# Fitting a nanobody to a greasy patch with charged edges

How does a small protein grip a surface that is oily in the middle and charged around the rim? Leucines and phenylalanines on this target favor nonpolar partners, while nearby acids and lysines favor polar or oppositely charged ones. A binder has to satisfy both without crowding either.

The target is inosine-5'-monophosphate dehydrogenase from an alphaproteobacterium, an enzyme of guanine nucleotide synthesis. The binder is a nanobody, which meets the target mainly through three loops, CDR1, CDR2 and CDR3. Numbering runs sequentially along each chain.

Target sequence: MLIRDILKKKGNKTITTSKETKIVDIAHILAKENIGAIVILEKEKVIGILSERDVVRGFIQKKSVRNTEVQELMTKNVFTCGLEDNNEDLLTLMVTKHFRHLPVIDKGKLVGVVSIGDLVKDRTKRLKKEIDQLKSYVTKSY

Starting nanobody sequence: QVQLVESGGGLVQPGRSLRLSCAASGYDISYAVMAWYRQAPGKQRELVASITPLSTTNYADSVKGRFTISRDNGKNTVYLQMNSLKPEDTAVYYCNVNATDYWGQGTQVTVSS

Both the structures and the binding outcomes below are computed from models, and no experiment has tested them. The starting design is the first reference, and each step is compared with the reference of that moment.

## CDR3 beside the target's strands

Step 1. Binder Ala99 packs on the target's Ile105, and its backbone pairs with the backbone of Val46. What does a larger greasy side chain do here, in the mutation alanine 99 to leucine?

Result: it comes out far behind in the prediction, so the reference stays. The model finds no dependable placement for the leucine. Its extra bulk probably fits poorly in a space that suits alanine.

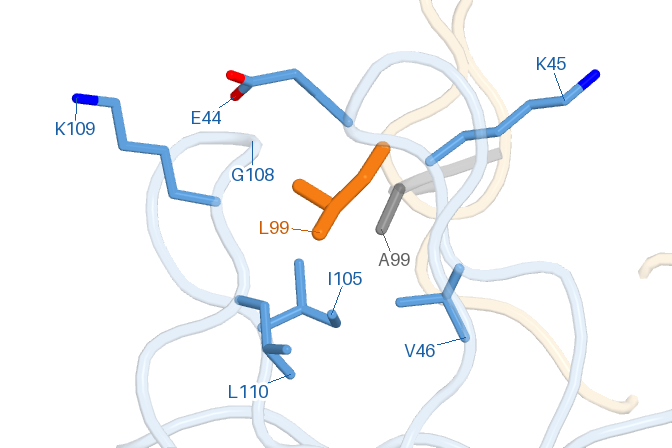
Close-up of alanine 99 to leucine, with the old side chain in gray, the new one in orange and target residues including Val46, Ile105 and Gly108 in blue. Throughout, dashed lines are the polar contacts of just the one model drawn; the text goes by what most predictions agree on, which may be fewer bonds.

Step 2. Two mutations come together: tyrosine 31 to aspartate in CDR1 and aspartate 101 to glutamine in CDR3. Tyr31 packs on the target's Phe79 and Phe99, and its backbone bonds to that of Thr80. Asp101 lies against the target's Lys45. Can the pair be exchanged?

Result: the double mutant falls far behind in the prediction and is dropped. Neither new residue is placed with confidence. A charged aspartate is likely a poor partner for two phenylalanines, though the pair cannot show which mutation matters more.

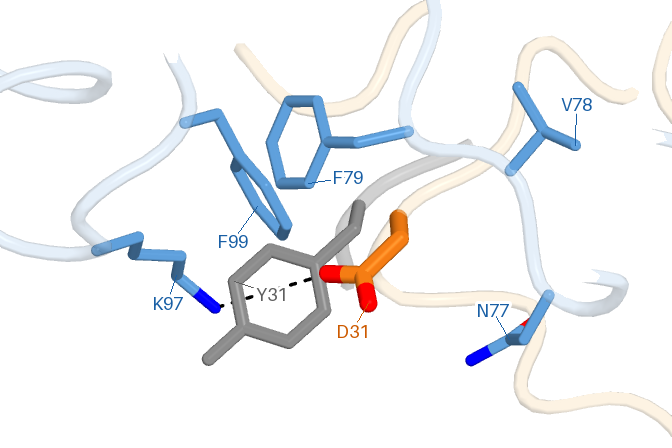
Close-up of tyrosine 31 to aspartate, with target residues including Phe79, Lys97 and Phe99.

Step 3. Would aromatic rings serve CDR3 better? The mutations are alanine 99 to tyrosine and aspartate 101 to tyrosine, replacing the small residue near target Ile105 and the acid near target Lys45.

Result: far behind again in the prediction, and the starting design remains the reference. The new tyrosines have no reliable modeled position. Bulk at 99 is a plausible problem, as with leucine, but the loss of the acid at 101 may contribute.

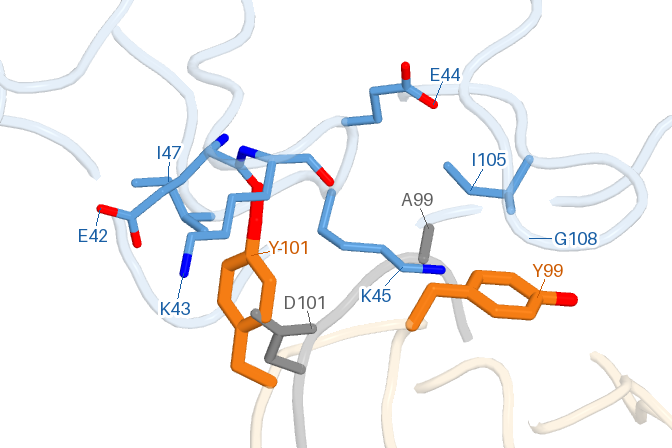
Close-up of alanine 99 to tyrosine and aspartate 101 to tyrosine, with target residues including Lys45, Ile47 and Ile105.

## The CDR2 tip over the target's helix

Step 4. Binder Pro53 only grazes the target's Thr80, with greasy helix residues close by. Does proline 53 to isoleucine make use of them?

Result: this comes out behind in the prediction, and the reference is unchanged. Yet Ile53 does pack on the target's Leu90 and Leu93. The contacts do not explain the loss.

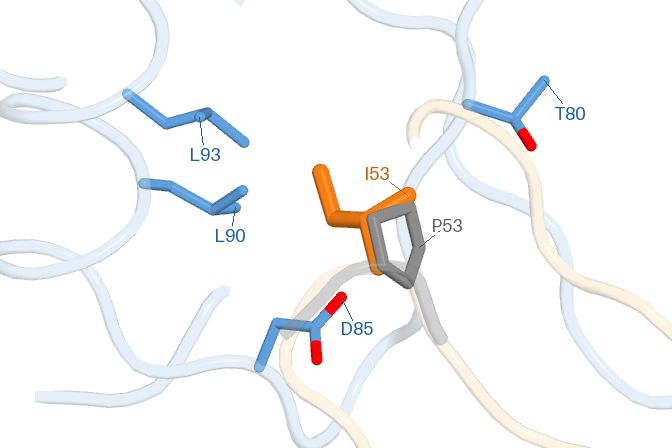
Close-up of proline 53 to isoleucine, with target residues Thr80, Asp85, Leu90 and Leu93.

Step 5. Next door, binder Leu54 packs on the target's Asp85, Asp89, Leu90 and Leu93. Can a more compact nonpolar residue do the same work, in leucine 54 to proline?

Result: it lands far behind in the prediction and is not kept. Proline's position is uncertain in the model. Its shorter side chain probably fills less of the space beside the target's leucines.

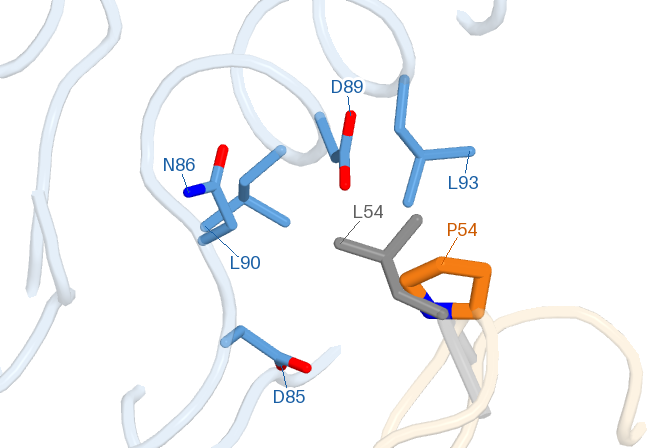
Close-up of leucine 54 to proline, with the variant laid onto the earlier design's pose and target residues including Asp85, Asp89, Leu90 and Leu93.

Step 6. With target acids so near, might a positive charge help? The mutations are leucine 54 to lysine and, in CDR1, alanine 32 to glutamine. Ala32 makes only light contact with the target's Thr80.

Result: the pair comes out far behind in the prediction, leaving the reference in place. Neither side chain is confidently placed. Lysine may pay for leaving the greasy contacts despite the nearby acids, but glutamine 32 could share the blame.

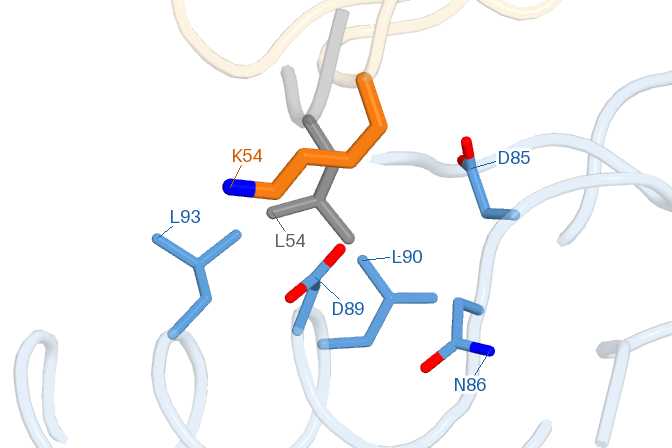
Close-up of leucine 54 to lysine, with target residues including Asp85, Asp89, Leu90 and Leu93.

## Across all three loops

Step 7. Tyr31 returns, still packed on the target's Phe79 and Phe99. What if only its hydroxyl goes, in tyrosine 31 to phenylalanine?

Result: the prediction puts it behind, and Tyr31 stays. The model is unsure where Phe31 sits. The ring survives, so the hydroxyl seems to matter, but the listed contacts do not show how.

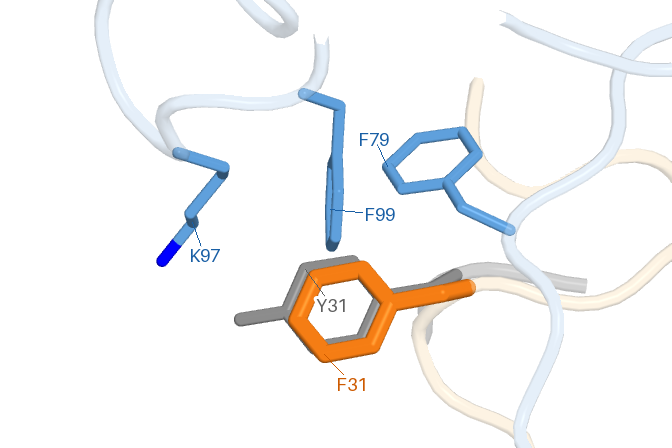
Close-up of tyrosine 31 to phenylalanine, with target residues Phe79, Lys97 and Phe99.

Step 8. Can a polar, uncharged side chain replace Leu54 between the target's acids and leucines? The mutation is leucine 54 to glutamine.

Result: far behind in the prediction, so the starting design is kept. Glutamine gets no trustworthy placement. Its polar end is likely a poor match for Leu90 and Leu93 of the target.

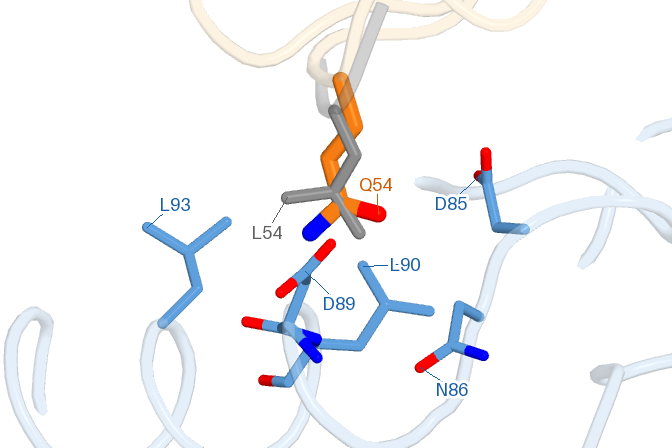
Close-up of leucine 54 to glutamine, with target residues including Asp85, Asp89, Leu90 and Leu93.

Step 9. If large residues strain position 99, what about a small polar one? Alanine 99 to serine alters the side chain that packs on target Ile105.

Result: serine comes out behind in the prediction, by less than leucine did, and alanine is retained. No confident position emerges for Ser99. Added polarity beside an isoleucine may be the cost.

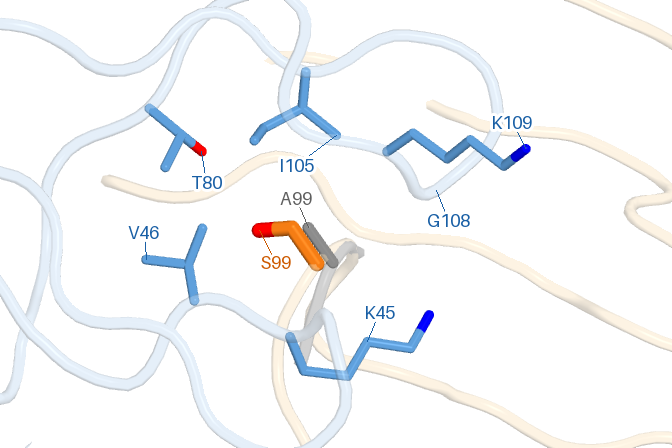
Close-up of alanine 99 to serine, with target residues including Val46, Ile105 and Lys109.

Step 10. Tyrosine 31 to phenylalanine is now joined by threonine 100 to serine. Thr100, in CDR3, lightly touches the target's Lys45 and Val46, while Tyr31 packs on its two phenylalanines. Does the combination change the picture?

Result: it too is behind in the prediction, and neither mutation is carried forward. Both placements are uncertain. Since Phe31 alone also falls behind, the effect of Ser100 cannot be read from this pair.

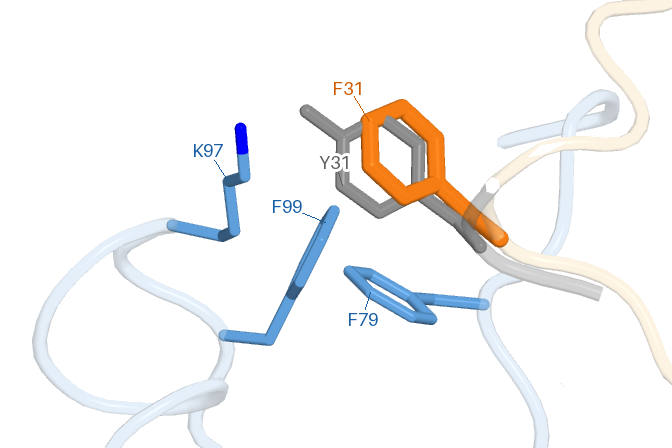
Close-up of tyrosine 31 to phenylalanine from the double mutant, with target residues Phe79, Lys97 and Phe99.

Step 11. Binder Tyr27 sits at the edge of CDR1, brushing the target's Asn77 and Val78. Is so slight a contact dispensable, in tyrosine 27 to valine?

Result: the mutation comes out behind in the prediction, and the reference keeps Tyr27. Val27 has no well-defined pose. Losing the larger, partly polar side chain may weaken this edge.

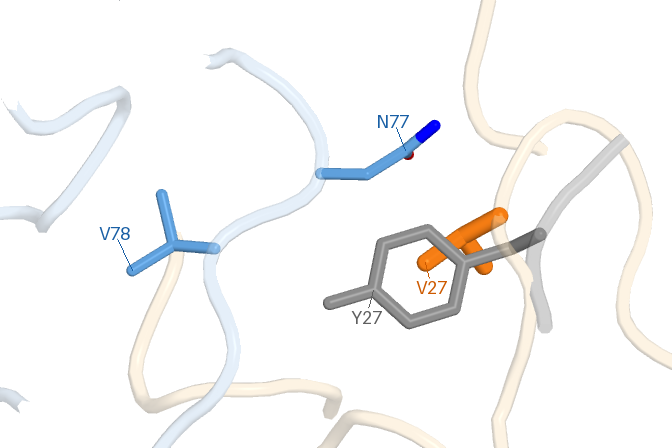
Close-up of tyrosine 27 to valine, with target residues Asn77 and Val78.

Step 12. Would a shorter amide suit position 54? Leucine 54 to asparagine again replaces the residue packed on the target's Asp85, Asp89, Leu90 and Leu93.

Result: asparagine is far behind in the prediction and is discarded. Its placement is unresolved. Like glutamine, it probably offers too little nonpolar surface to the target's leucines.

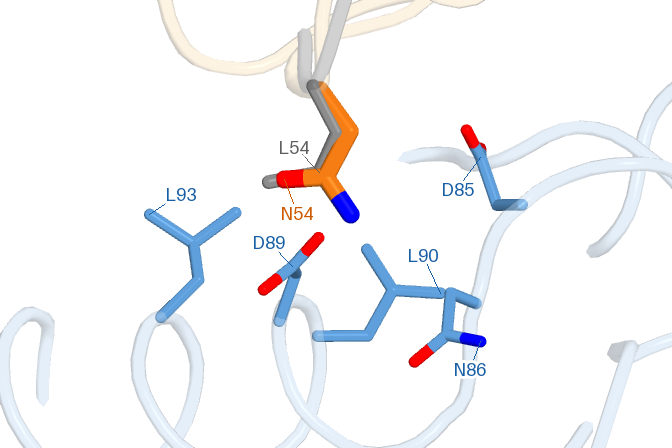
Close-up of leucine 54 to asparagine, with target residues including Asp85, Asp89, Leu90 and Leu93.

Step 13. Two mutations probe size in opposite directions: valine 33 to leucine in CDR1 and threonine 56 to glycine in CDR2. Val33 packs on the target's Thr80 and Cys81 and bonds to Thr80 through its backbone. Thr56 packs on Glu84 and hydrogen-bonds to Asp85. Can both changes be absorbed?

Result: the prediction places the pair far behind, and the starting design still stands. Neither residue is modeled confidently. Glycine removes the side chain facing the target's acids, but the separate effects remain unknown.

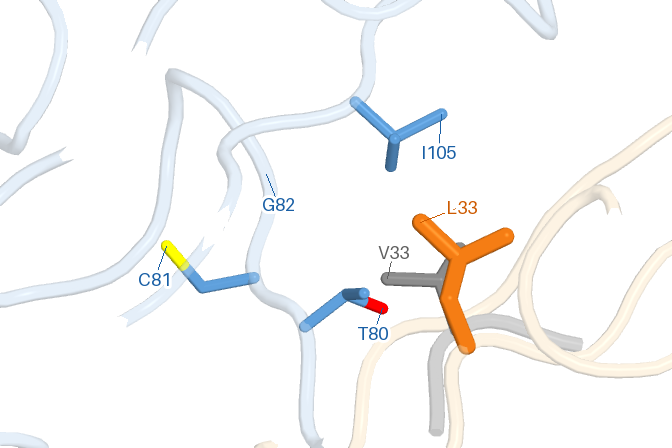
Close-up of valine 33 to leucine, with target residues Thr80, Cys81, Gly82 and Ile105.

## Position 53 and the greasy center

Step 14. Pro53 still only skims the target's Thr80. What does a long, flexible, nonpolar side chain do there, in proline 53 to methionine?

Result: it comes out ahead in the prediction and becomes the new reference. Met53 packs on the target's Leu93, Phe99 and Leu102, a likely nonpolar match. Elsewhere, Val33 gains Ile105, while Asn98 swaps its contacts with Ile105 and Gly108 for hydrogen bonds to Thr80 and the backbone of Val78.

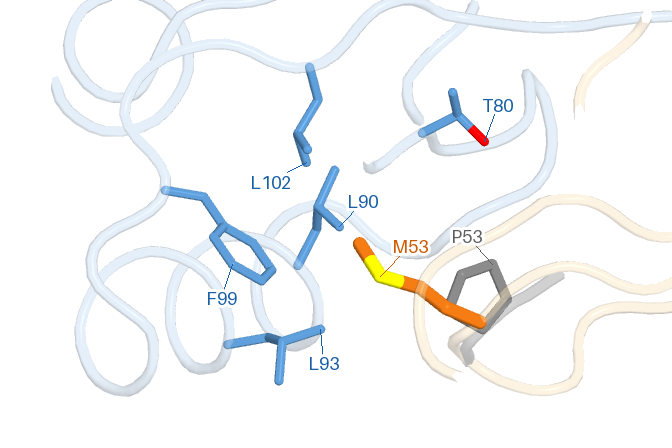
Close-up of proline 53 to methionine, with target residues including Leu93, Phe99 and Leu102.

Step 15. Does the branched side chain fare differently now? Methionine 53 to isoleucine replaces the residue packed on the target's Leu93, Phe99 and Leu102, and aspartate 28 to serine changes a CDR1 residue that lightly touches Asn77.

Result: far behind in the prediction, so Met53 and Asp28 remain. Both new residues lack a confident pose. Isoleucine may reach less well than methionine, but Ser28 could also contribute.

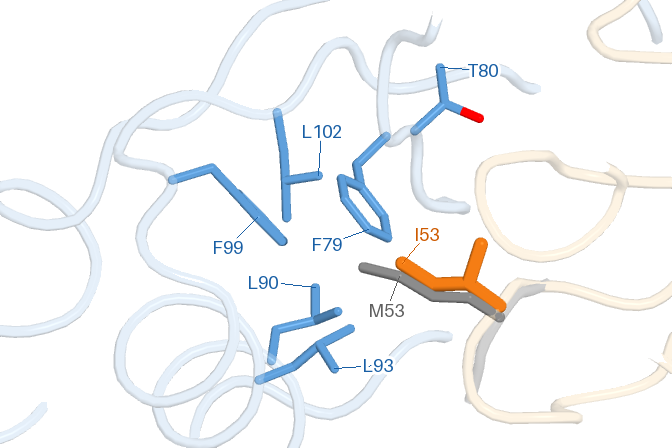
Close-up of methionine 53 to isoleucine, with target residues including Leu93, Phe99 and Leu102.

## The polar rim and position 98

Step 16. The mutations are alanine 32 to asparagine and threonine 56 to proline. Ala32 lightly touches the target's Thr80; Thr56 packs on Glu84 and hydrogen-bonds to Asp85. Is adding an amide at one site worth losing a hydroxyl at the other?

Result: the pair comes out ahead in the prediction, and both mutations join the reference. Asn32 hydrogen-bonds to the target's Thr80 and the backbone of Val78, taking over bonds that Asn98 gives up. Pro56 still packs on Glu84 but loses the bond to Asp85. The new polar contacts may help, though the credit cannot be divided.

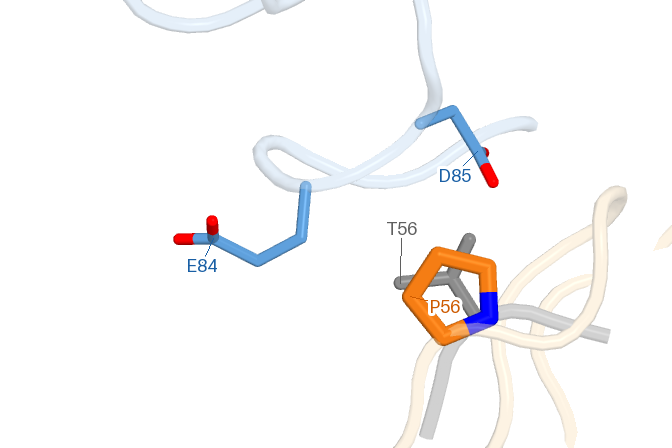
Close-up of threonine 56 to proline, with target residues Glu84 and Asp85.

Step 17. Pro56 now packs on the target's Glu84. Would proline 56 to asparagine improve matters by restoring polarity?

Result: asparagine is behind in the prediction, and Pro56 is kept. It does hydrogen-bond to the target's Asp85 and the backbone of Glu84, while Tyr31 loses its packing on Phe99. The added bonds leave the poorer outcome unexplained.

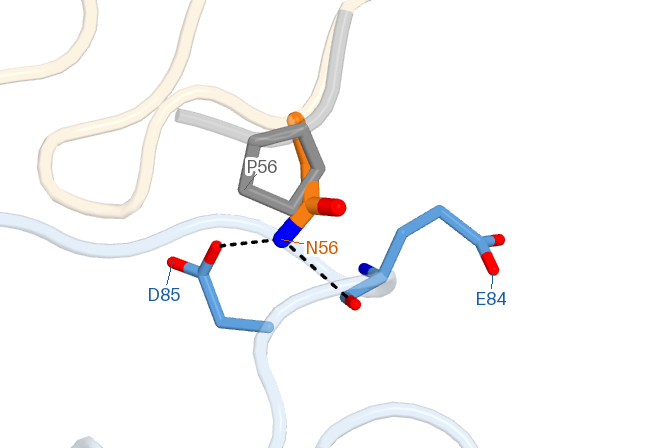
Close-up of proline 56 to asparagine, with target residues Glu84 and Asp85.

Step 18. In the present reference, binder Asn98 packs on the target's Ile105 and its side chain hydrogen-bonds to the backbone of Gly108. Can a smaller polar residue stand in, in asparagine 98 to serine?

Result: serine comes out ahead in the prediction and enters the reference. Yet Ser98 only lightly touches Ile105 and Gly108, and Ala99 loses its packing on Gly108. The contacts do not account for the gain.

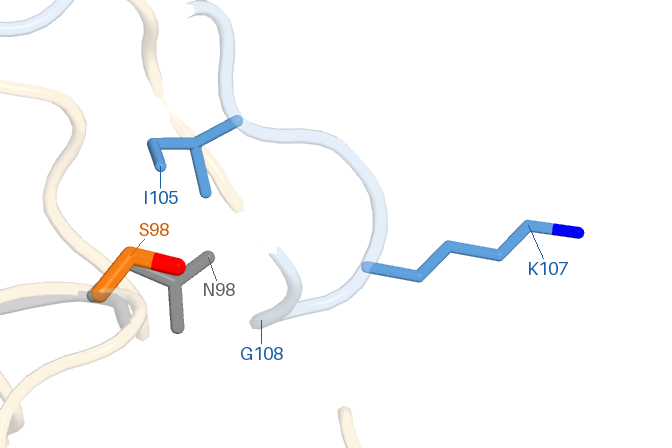
Close-up of asparagine 98 to serine, with target residues Ile105, Lys107 and Gly108.

## The resulting interface

The best design overall is the one from step 18. It carries methionine 53, asparagine 32, proline 56 and serine 98, and comes out far ahead of the starting design in the prediction.

Final nanobody sequence: QVQLVESGGGLVQPGRSLRLSCAASGYDISYNVMAWYRQAPGKQRELVASITMLSPTNYADSVKGRFTISRDNGKNTVYLQMNSLKPEDTAVYYCNVSATDYWGQGTQVTVSS

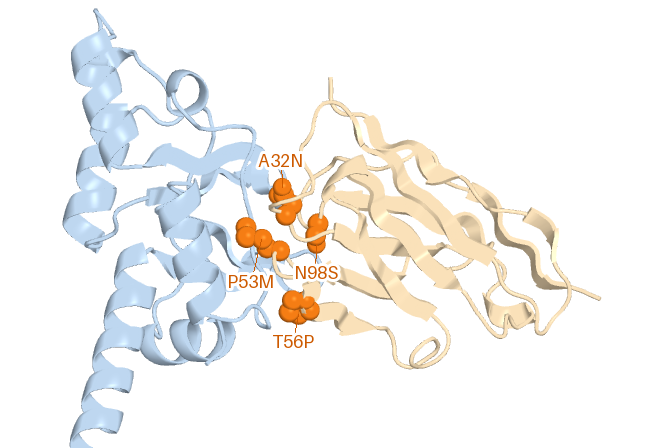
The whole final complex, with the target in pale blue, the binder in pale orange and the side chains that differ from the start shown as orange spheres.

## What this target wants from a binder

The predictions favor a nonpolar center. Leucine at 54 suits the target's Leu90 beside Asp85 and Asp89; proline, glutamine and asparagine each fall far behind, as does lysine in a pair. Methionine at 53 suits Leu93 and Leu102, whereas isoleucine fares worse even when it finds greasy contacts.

In CDR1, they favor keeping tyrosine at 31, against the target's phenylalanines, and at 27, near Val78. Asparagine at 32 looks promising for its polar contacts, but it was tested only alongside proline 56. At 56, proline is favored over asparagine, so an extra hydrogen bond is no guarantee of a better prediction.

In CDR3, they favor alanine at 99, where leucine and serine both lose, and serine over asparagine at 98. Keeping aspartate at 101, near the target's Lys45, is sensible on charge, but its replacements were tried only in pairs. Above all, avoid polar swaps at the greasy center and bulk at position 99.